Researcher: The target is L-lactate dehydrogenase: MKIAIIGSGSVGKACAMATVMRGCTREIVLIDRTQPLAKAVATDMQYGAQLSPPVSIYAGDYSDLHGASVIMVTVGVNEKTGGATDRNDPAGRLKLLGTNAAIFREIIPKIVKEAPLASILIVSDPPDPLADVARMVAGHDKVISAGTYLDSLRFRFHIAQHFKVNPADVNALVIGEHGTSSVFLWSGVTIGGRPLAEMLPGDKTSFQKKIEQEVKFANITIIEGNNASQYGIGMVCARIAEIIGRDEQSIIPVGSYHAEYGVTFSLPSVVGSDGINQILQPDMSADEKEALERCAAVLKKSLQGIV

The starting design is a 73-residue minibinder: SARERFEESKRRQLEQMRDYLVNDLGWSDDDADDFLEDLDEFLDRKYDELAERTGGDEEAMDESNRRILRALV

This is the structural model for those sequences.
């Protein structure tokens, strides 16, 4: 299996490193318009890759996408400007989605030309509307948004910290957009198979609000001590690539186009070598269903300015 | 004080963010207000956690608060 990572910024580096460590591929090509950056990253990782299953890591161009199974798209204005908005020039901010959509219109045709059968994993912010742009430009449906997978891991983590258990023993999903209108499926939360209501009787409003805030604003917490939020998403992307490469048929909350809603957002999805094979509609409370519909409306509005 | 500098910078950045959400992204006033209320509560909680961790040291608070508020942008 061959994996390609387009963009060698903070997120692209973390995706590459996580993919090396998972040992799910024999070939990783890094592509960045700043060729010396991609080459430096690939060379450094190749030194440590001896401690992982055999893998070749190299810097390439779009012609090296040929035969790739999974292509991670991590490019964007935040990567190029280093996420540096001059805080003394608030009027100079650029709309992230519109600028990144223009980049996608340039690069997605190159991807499809060289690797028409590859799954395209959209990691660039905002991933859900950019996945819609990528799907429309690509002209095929093998486009996956990284979506709410990381949000769901954060959700599990914070619940697990409260109950002092392993996060792996918490079932909890965030669905919809990777963004402010994401939907926390509280009604389905279990800890070791026990419903949340049995573990935390009484008014849960304050508990739920605090956890949602920790998940929604996790990047602020991370940036307090680091200049980027890259490692969690890098591990998610490598795991998605592993699932595809092994044809696992694993159920994960990733984004795809839903004709019923007219947008790309995350629902529990069965993922294998052909990409997303099945959507599993989760059980939702009435309030959660309404929240998902509002989420779709927000995403539709975002797309109106760029399509 | 560090608290006063934090509150002043936070208020200014939240106002700028509101303008961006409403005027550039087309959010309703209600959606922007809900988001900013959540963010304001989160930032206040982070200030209190930092103050406990640093013992209220003014220089440490200013440095951490600067990084936190910079992340809003």
């Amino acid at each position: 299996m061959k994996i390609a990572i387009i963009g060698s910024g903070s997120v692209g580096k973390a995706c590459a490193m996580a993919t090396v460590m998972r040992g799910c591929t024999r070939e990783i090509v890094l592509i960045d318009r700043t060729q010396p950056l991609a080459k430096a990253v690939a060379t450094d990782m190749q030194y440590g890759a001896q401690l992982s299953p055999p893998v070749s890591i190299y810097a390439g161009d779009y012609s090296d996408l040929h035969g790739a199974s999974v292509i991670m798209v991590t490019v964007g204005v935040n990567e190029k400007t280093g996420g540096a908005t001059d805080r003394n020039d608030p009027a100079g901010r650029l709309k992230l989605l519109g600028t990144n959509a223009a980049i996608f219109r340039e690069i997605i045709p190159k991807i499809v030309k060289e690797a028409p059968l590859a799954s395209i994993l959209i990691v660039s912010d905002p991933p859900d509307p950019l996945a819609d742009v990528a799907r429309m430009v690509a002209g095929h449906d093998k486009v996956i948004s990284a979506g709410t997978y990381l949000d769901s891991l954060r959700f599990r983590f914070h619940i697990a910290q409260h109950f002092k258990v392993n996060p792996a023993d918490v079932n909890a999903l965030v669905i919809g957009e990777h963004g402010t209108s994401s939907v926390f499926l509280w009604s389905g939360v279990t800890i070791g198979g026990r419903p949340l209501a049995e573990m935390l009787p009484g008014d849960k409003t304050s508990f739920q609000k605090k956890i949602e805030q920790e998940v929604k604003f996790a990047n602020i917490t991370i940036i307090e001590g680091n200049n980027a939020s890259q490692y969690g998403i890098g591990m998610v992307c490598a795991r998605i690539a592993e699932i595809i490469g092994r044809d696992e048929q694993s159920i994960i909350p990733v984004g795809s186009y839903h004709a019923e809603y007219g947008v790309t957002f995350s629902l529990p999805s069965v993922v294998g070598s052909d990409g997303i094979n099945q959507i599993l509609q989760p059980d939702m409370s009435a309030d959660e269903k309404e929240a998902l519909e509002r989420c779709a409306a927000v995403l539709k509005k975002s797309l109106q300015g760029i399509v | 004080s560090a608290r006063e500098r934090f509150e002043e910078s936070k208020r200014r950045q939240l106002e700028q963010m509101r303008d961006y959400l409403v005027n550039d992204l087309g959010w309703s006033d209600d959606d922007a207000d809900d988001f900013l209320e959540d963010l304001d509560e989160f930032l206040d909680r982070k200030y209190d956690e930092l103050a406990e961790r640093t013992g209220g040291d003014e220089e440490a608070m200013d440095e951490s608060n600067r990084r936190i508020l910079r992340a809003l942008v």

Where do they meet?

Modeller: The binder's second helix lies along a target helix, with binder F35, L39 and F42 against target F217 and charged residues reaching target K209, E214 and K216. The third helix meets target I220, I223 and E224, while the first helix and following loop approach target P90, T180 and K301. Every structure and binding effect here is computed rather than measured.

Researcher: What happens when the binder takes G26A, D38E and L50V?

Modeller: Predicted binding is about the same, so the starting design remains the running best. The longer E38 keeps the salt bridge to target K216, trading contact with F217 for Q213. Binder position 26 loses its backbone hydrogen bond to target K301, and position 50 only grazes target E224 either way.

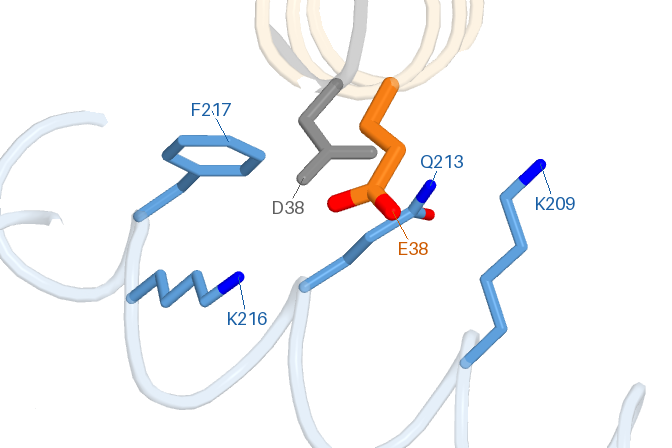
Binder D38E near target K209, Q213, K216 and F217, with the old side chain gray, the new one orange and target residues blue. In every panel, a dashed line is a polar contact in that particular model; the discussion ignores those that don't recur across predictions.

Researcher: And L43I, R45K and L50Y?

Modeller: They are predicted to weaken binding and are dropped. The mutant has no reliable placement, so its contacts are unknown. Binder R45 hydrogen-bonds to target Q213 and pairs with E214, and lysine may struggle to do both, but the other mutations could equally be responsible.

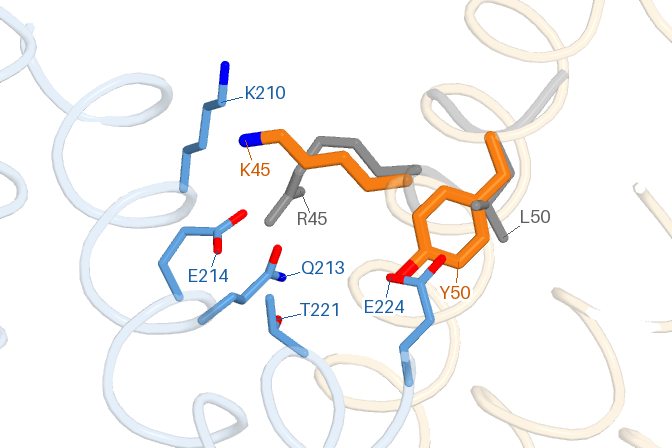
R45K and L50Y, overlaid on the earlier design's pose, near target Q213, E214 and E224.

Researcher: What about W27H with F35Y?

Modeller: This mutant is predicted to bind more tightly and becomes the running best. In the binder's loop, tryptophan merely rests against target T180, whereas histidine hydrogen-bonds to it and touches V298. Y35 preserves the aromatic contact with target T180 and F217. The new hydrogen bond plausibly helps, though contacts also shift along the second helix and neither mutation appears alone.

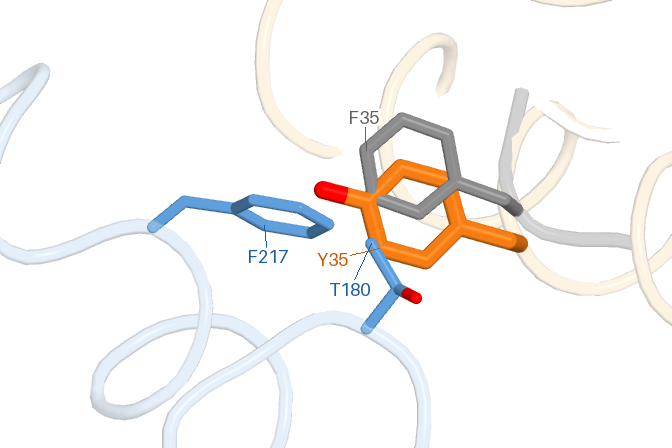
F35Y beside target T180 and F217.

Researcher: How do L21N, E41D and R67E fare?

Modeller: The calculation strongly disfavors them, with no dependable pose, and they are discarded. In the running best, binder L21 touches target T180, E41 bonds to target K209 and Q213, and R67 hydrogen-bonds to the backbone of target E224. I suspect lost nonpolar contact, shorter reach and an acid placed near another acid.

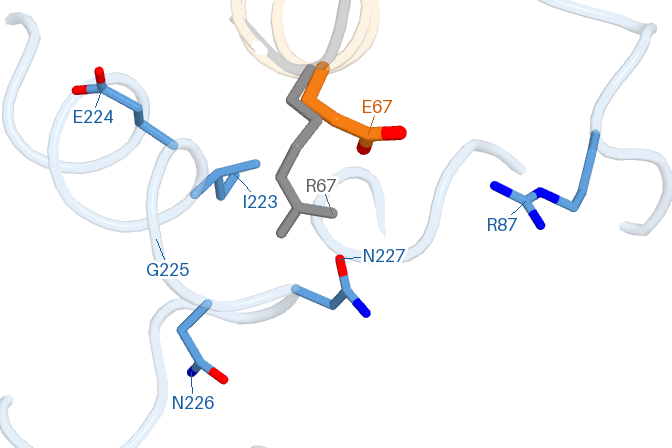
R67E near target R87, I223, E224 and N227.

Researcher: Suppose the binder gets Q13E, R67K and I68M.

Modeller: The modelled interaction gets stronger, and all three are carried forward. Position 13, previously without a lasting contact, forms a salt bridge to target R93. K67 gives up arginine's hydrogen bond but lies against target E224, which gains one from binder S64. M68 covers target I220 and E224 as isoleucine does. Better charge pairing may explain the gain.

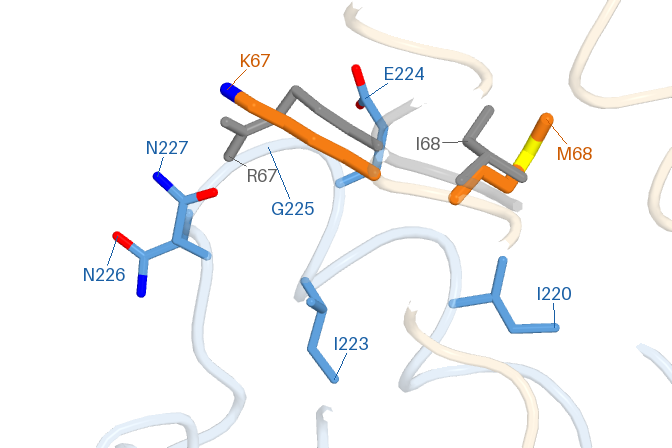
R67K and I68M around target I220, I223 and E224.

Researcher: What do L25N, R45H and R53S do?

Modeller: They are predicted to weaken binding greatly, so the running best stands. N25 gains a hydrogen bond to target S302, but H45 lets go of target Q213 and E214, and S53 loses the salt bridge to target E224. Binder D38 and E41 also lose their hydrogen bonds to Q213. Removing arginines from this acidic stretch is the likely cost.

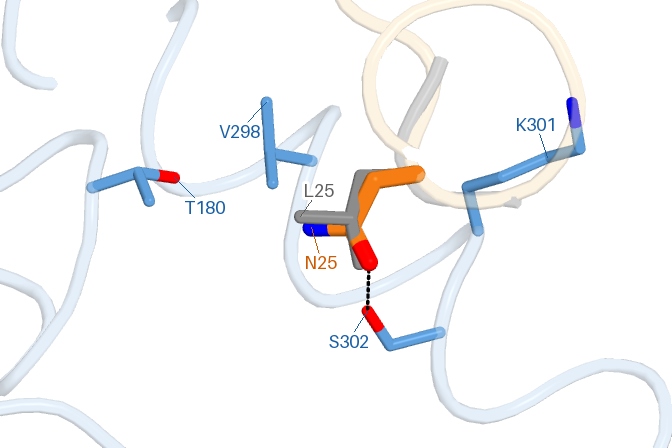
L25N among target T180, V298, K301 and S302.

Researcher: And L25K with D31Y?

Modeller: The calculation favors this pair, which joins the running best. Leucine at 25 only skims the target, while lysine reaches target E177 for a salt bridge and lies against V298. Y31 exchanges a salt bridge with target R294 for a hydrogen bond to the T180 backbone. Binder E37 also pairs with target K209, so the credit cannot be assigned.

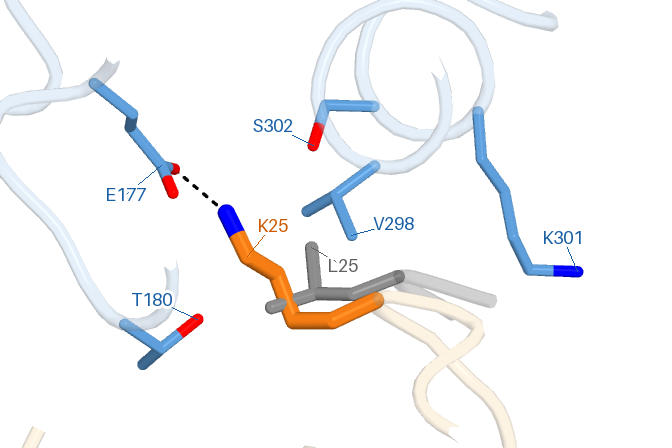
L25K near target E177, T180 and V298.

Researcher: How about Q16W and Y35I?

Modeller: This mutant is predicted to bind far more weakly and is set aside. Binder position 16 moves from target P90 to R93. I35 scarcely reaches target T180 and F217, and binder D38 loses its salt bridge to target K216. A short, branched side chain probably cannot fill the ring's space, although W16 may contribute.

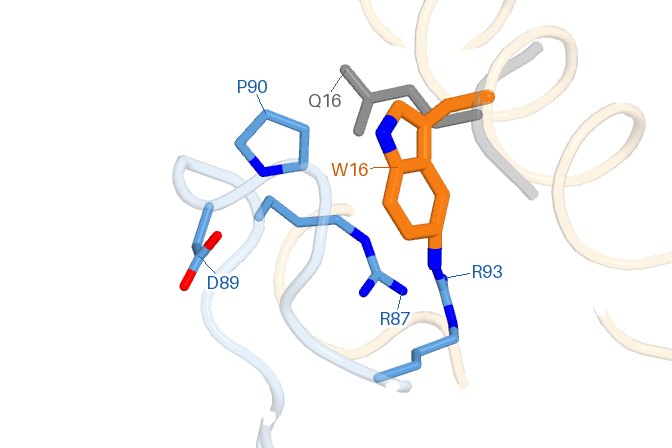
Q16W near target R87, P90 and R93.

Researcher: What about Y35W with F42P?

Modeller: The modelled interaction gets much weaker, no trustworthy pose emerges, and neither is kept. Binder F42 spans target Q213, E214, F217, I220 and T221. Proline removes that ring and tends to break helices, making it the natural suspect, though tryptophan might also crowd target T180 and F217.

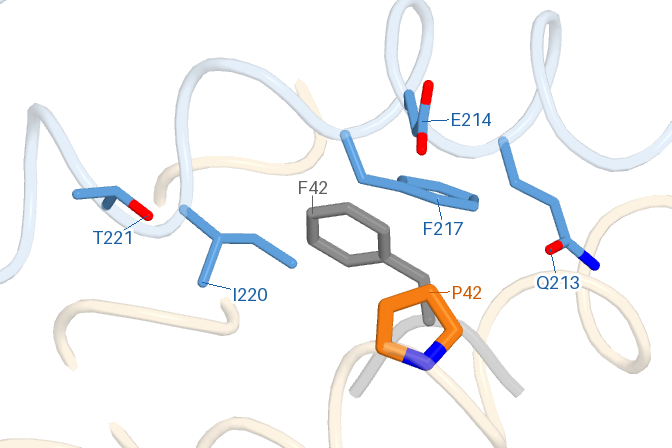
F42P facing target Q213, E214, F217, I220 and T221.

Researcher: And Y31H, E41H and A71V?

Modeller: They are disfavored by the calculation, leaving the running best unchanged. H31 bonds to target R294 instead of the T180 backbone. H41 loses the salt bridge to target K209 and the hydrogen bond to Q213, and binder E37 also releases K209. V71 meets target I220 and I223 just as alanine does, so the lost polar contacts seem the likelier cause.

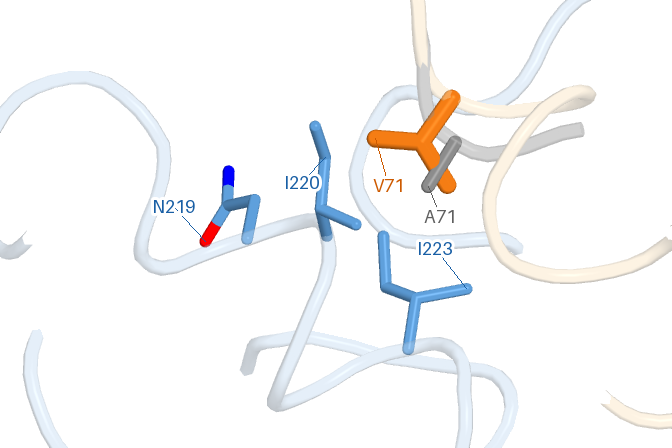
A71V beside target N219, I220 and I223.

Researcher: What comes of L21Q, H27Y and R45H?

Modeller: Binding is predicted to weaken sharply, and none is retained. Q21 hydrogen-bonds to target T180, while Y27 swaps its bond to T180 for one to the S181 backbone. H45 again loses target Q213 and E214, and binder E13 and E37 lose salt bridges. R45H appears in both this mutant and an earlier large setback, which implicates it without isolating it.

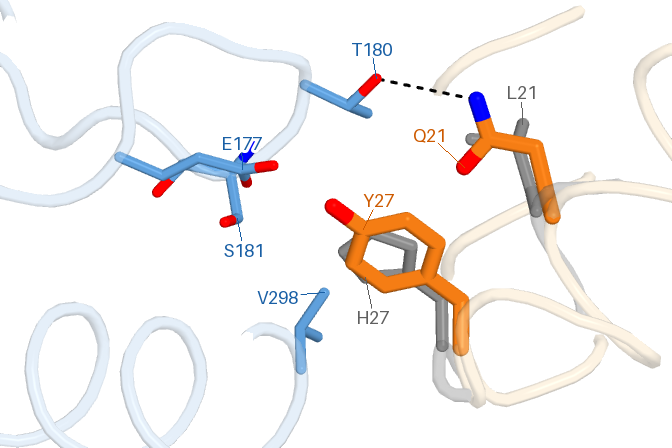
H27Y and L21Q near target E177, T180, S181 and V298.

Researcher: How does D38E do alongside L69F?

Modeller: The modelled interaction is essentially unchanged, so the running best stays. E38 retains target K209, Q213 and F217 but loses the K216 salt bridge, and binder E37 loses K209. F69, like leucine, only brushes target R87. The contacts don't explain why these losses cost so little.

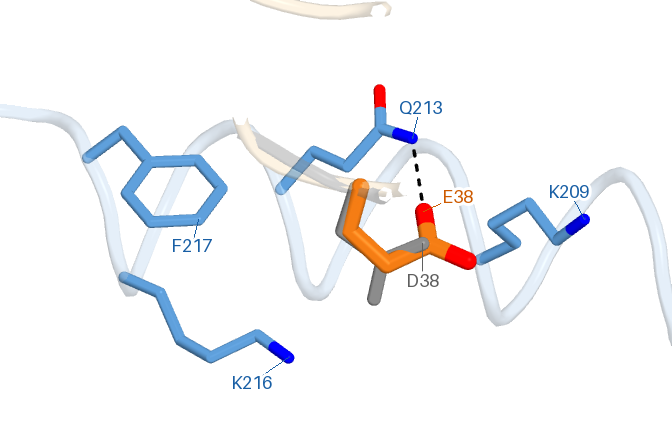
D38E among target K209, Q213, K216 and F217.

Researcher: And L69M with R70S?

Modeller: They are predicted to strengthen binding, and both enter the running best. The backbone of M69 hydrogen-bonds to target R87. S70 still touches R87 and adds a hydrogen bond between its backbone and that of target T85. Removing a bulky positive residue beside a target arginine may let the helix end settle against this loop.

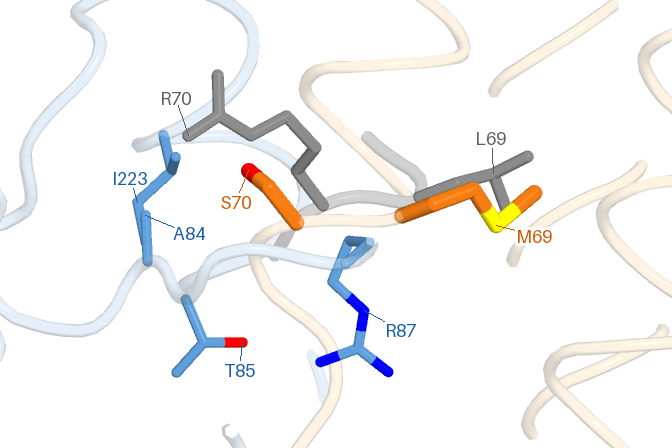
R70S and L69M by target A84, T85, R87 and I223.

Researcher: What about E58P and L72I?

Modeller: The calculation finds little difference, and neither is adopted. Binder position 58 has no persistent target contact with either side chain. I72 keeps leucine's backbone hydrogen bond to target R87 and its contact with I220.

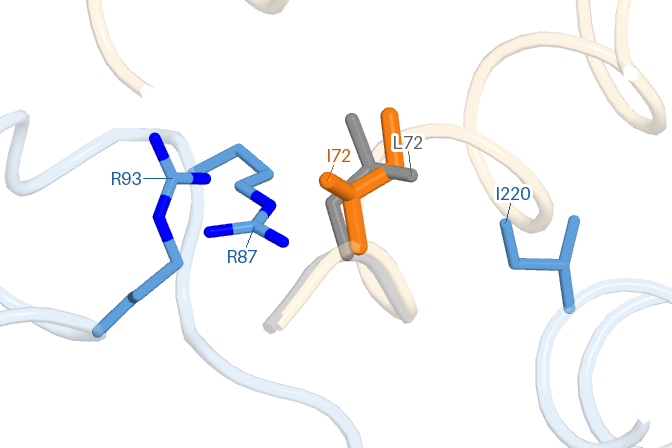
L72I near target R87, R93 and I220.

Researcher: And H27F with L72V?

Modeller: This mutant is predicted to bind more weakly and is not kept. F27 touches target T180, S181 and V298, but its ring cannot make histidine's hydrogen bond to T180. The smaller V72 adds a backbone bond to target R93 yet loses I220. Either loss could matter.

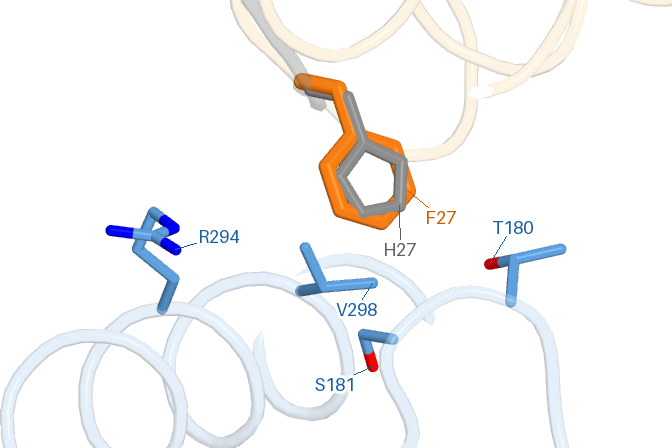
H27F beside target T180, S181 and V298.

Researcher: Which design is best overall?

Modeller: The one carrying Q13E, L25K, W27H, D31Y, F35Y, R67K, I68M, L69M and R70S. It is predicted to bind far more tightly than the start, with a confidently modelled interface.

Its sequence is: SARERFEESKRRELEQMRDYLVNDKGHSDDYADDYLEDLDEFLDRKYDELAERTGGDEEAMDESNRKMMSALV

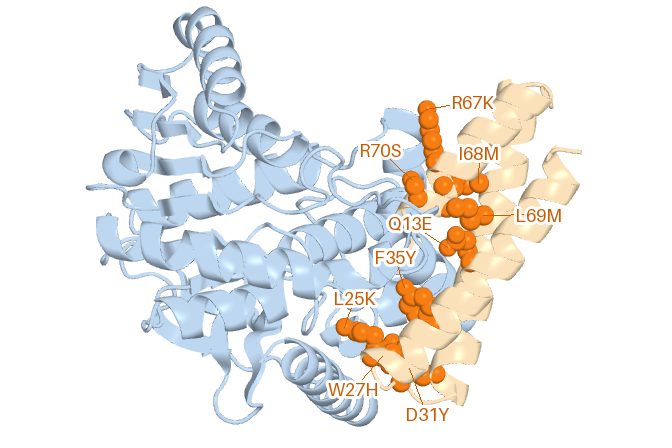
The final complex, with the target pale blue, the binder pale orange and side chains that differ from the start as orange spheres.

Researcher: So what does this target want from a binder?

Modeller: The predictions favor a nonpolar core over target F217 and I220: rings at binder 35 and 42, supported by L39, L43, M68, A71 and leucine or isoleucine at 72. Around it they favor complementary charges. Binder acids at 37, 38 and 41 face target K209 and K216, E13 faces target R87 or R93, and binder K25, R45 and R53 meet target E177, E214 and E224 respectively. Binder H27 and Y31 supply hydrogen bonds to target T180, and a small residue at 70 accompanies backbone bonding to the target's T85 and R87 loop.

They argue against proline at binder 42, losing the ring at 35, replacing L21 with a polar residue, an acid at 67, and giving up E41, R45, R53 or the hydrogen bond from 27 to target T180. Because every mutant combines mutations, these single-position preferences remain inferences.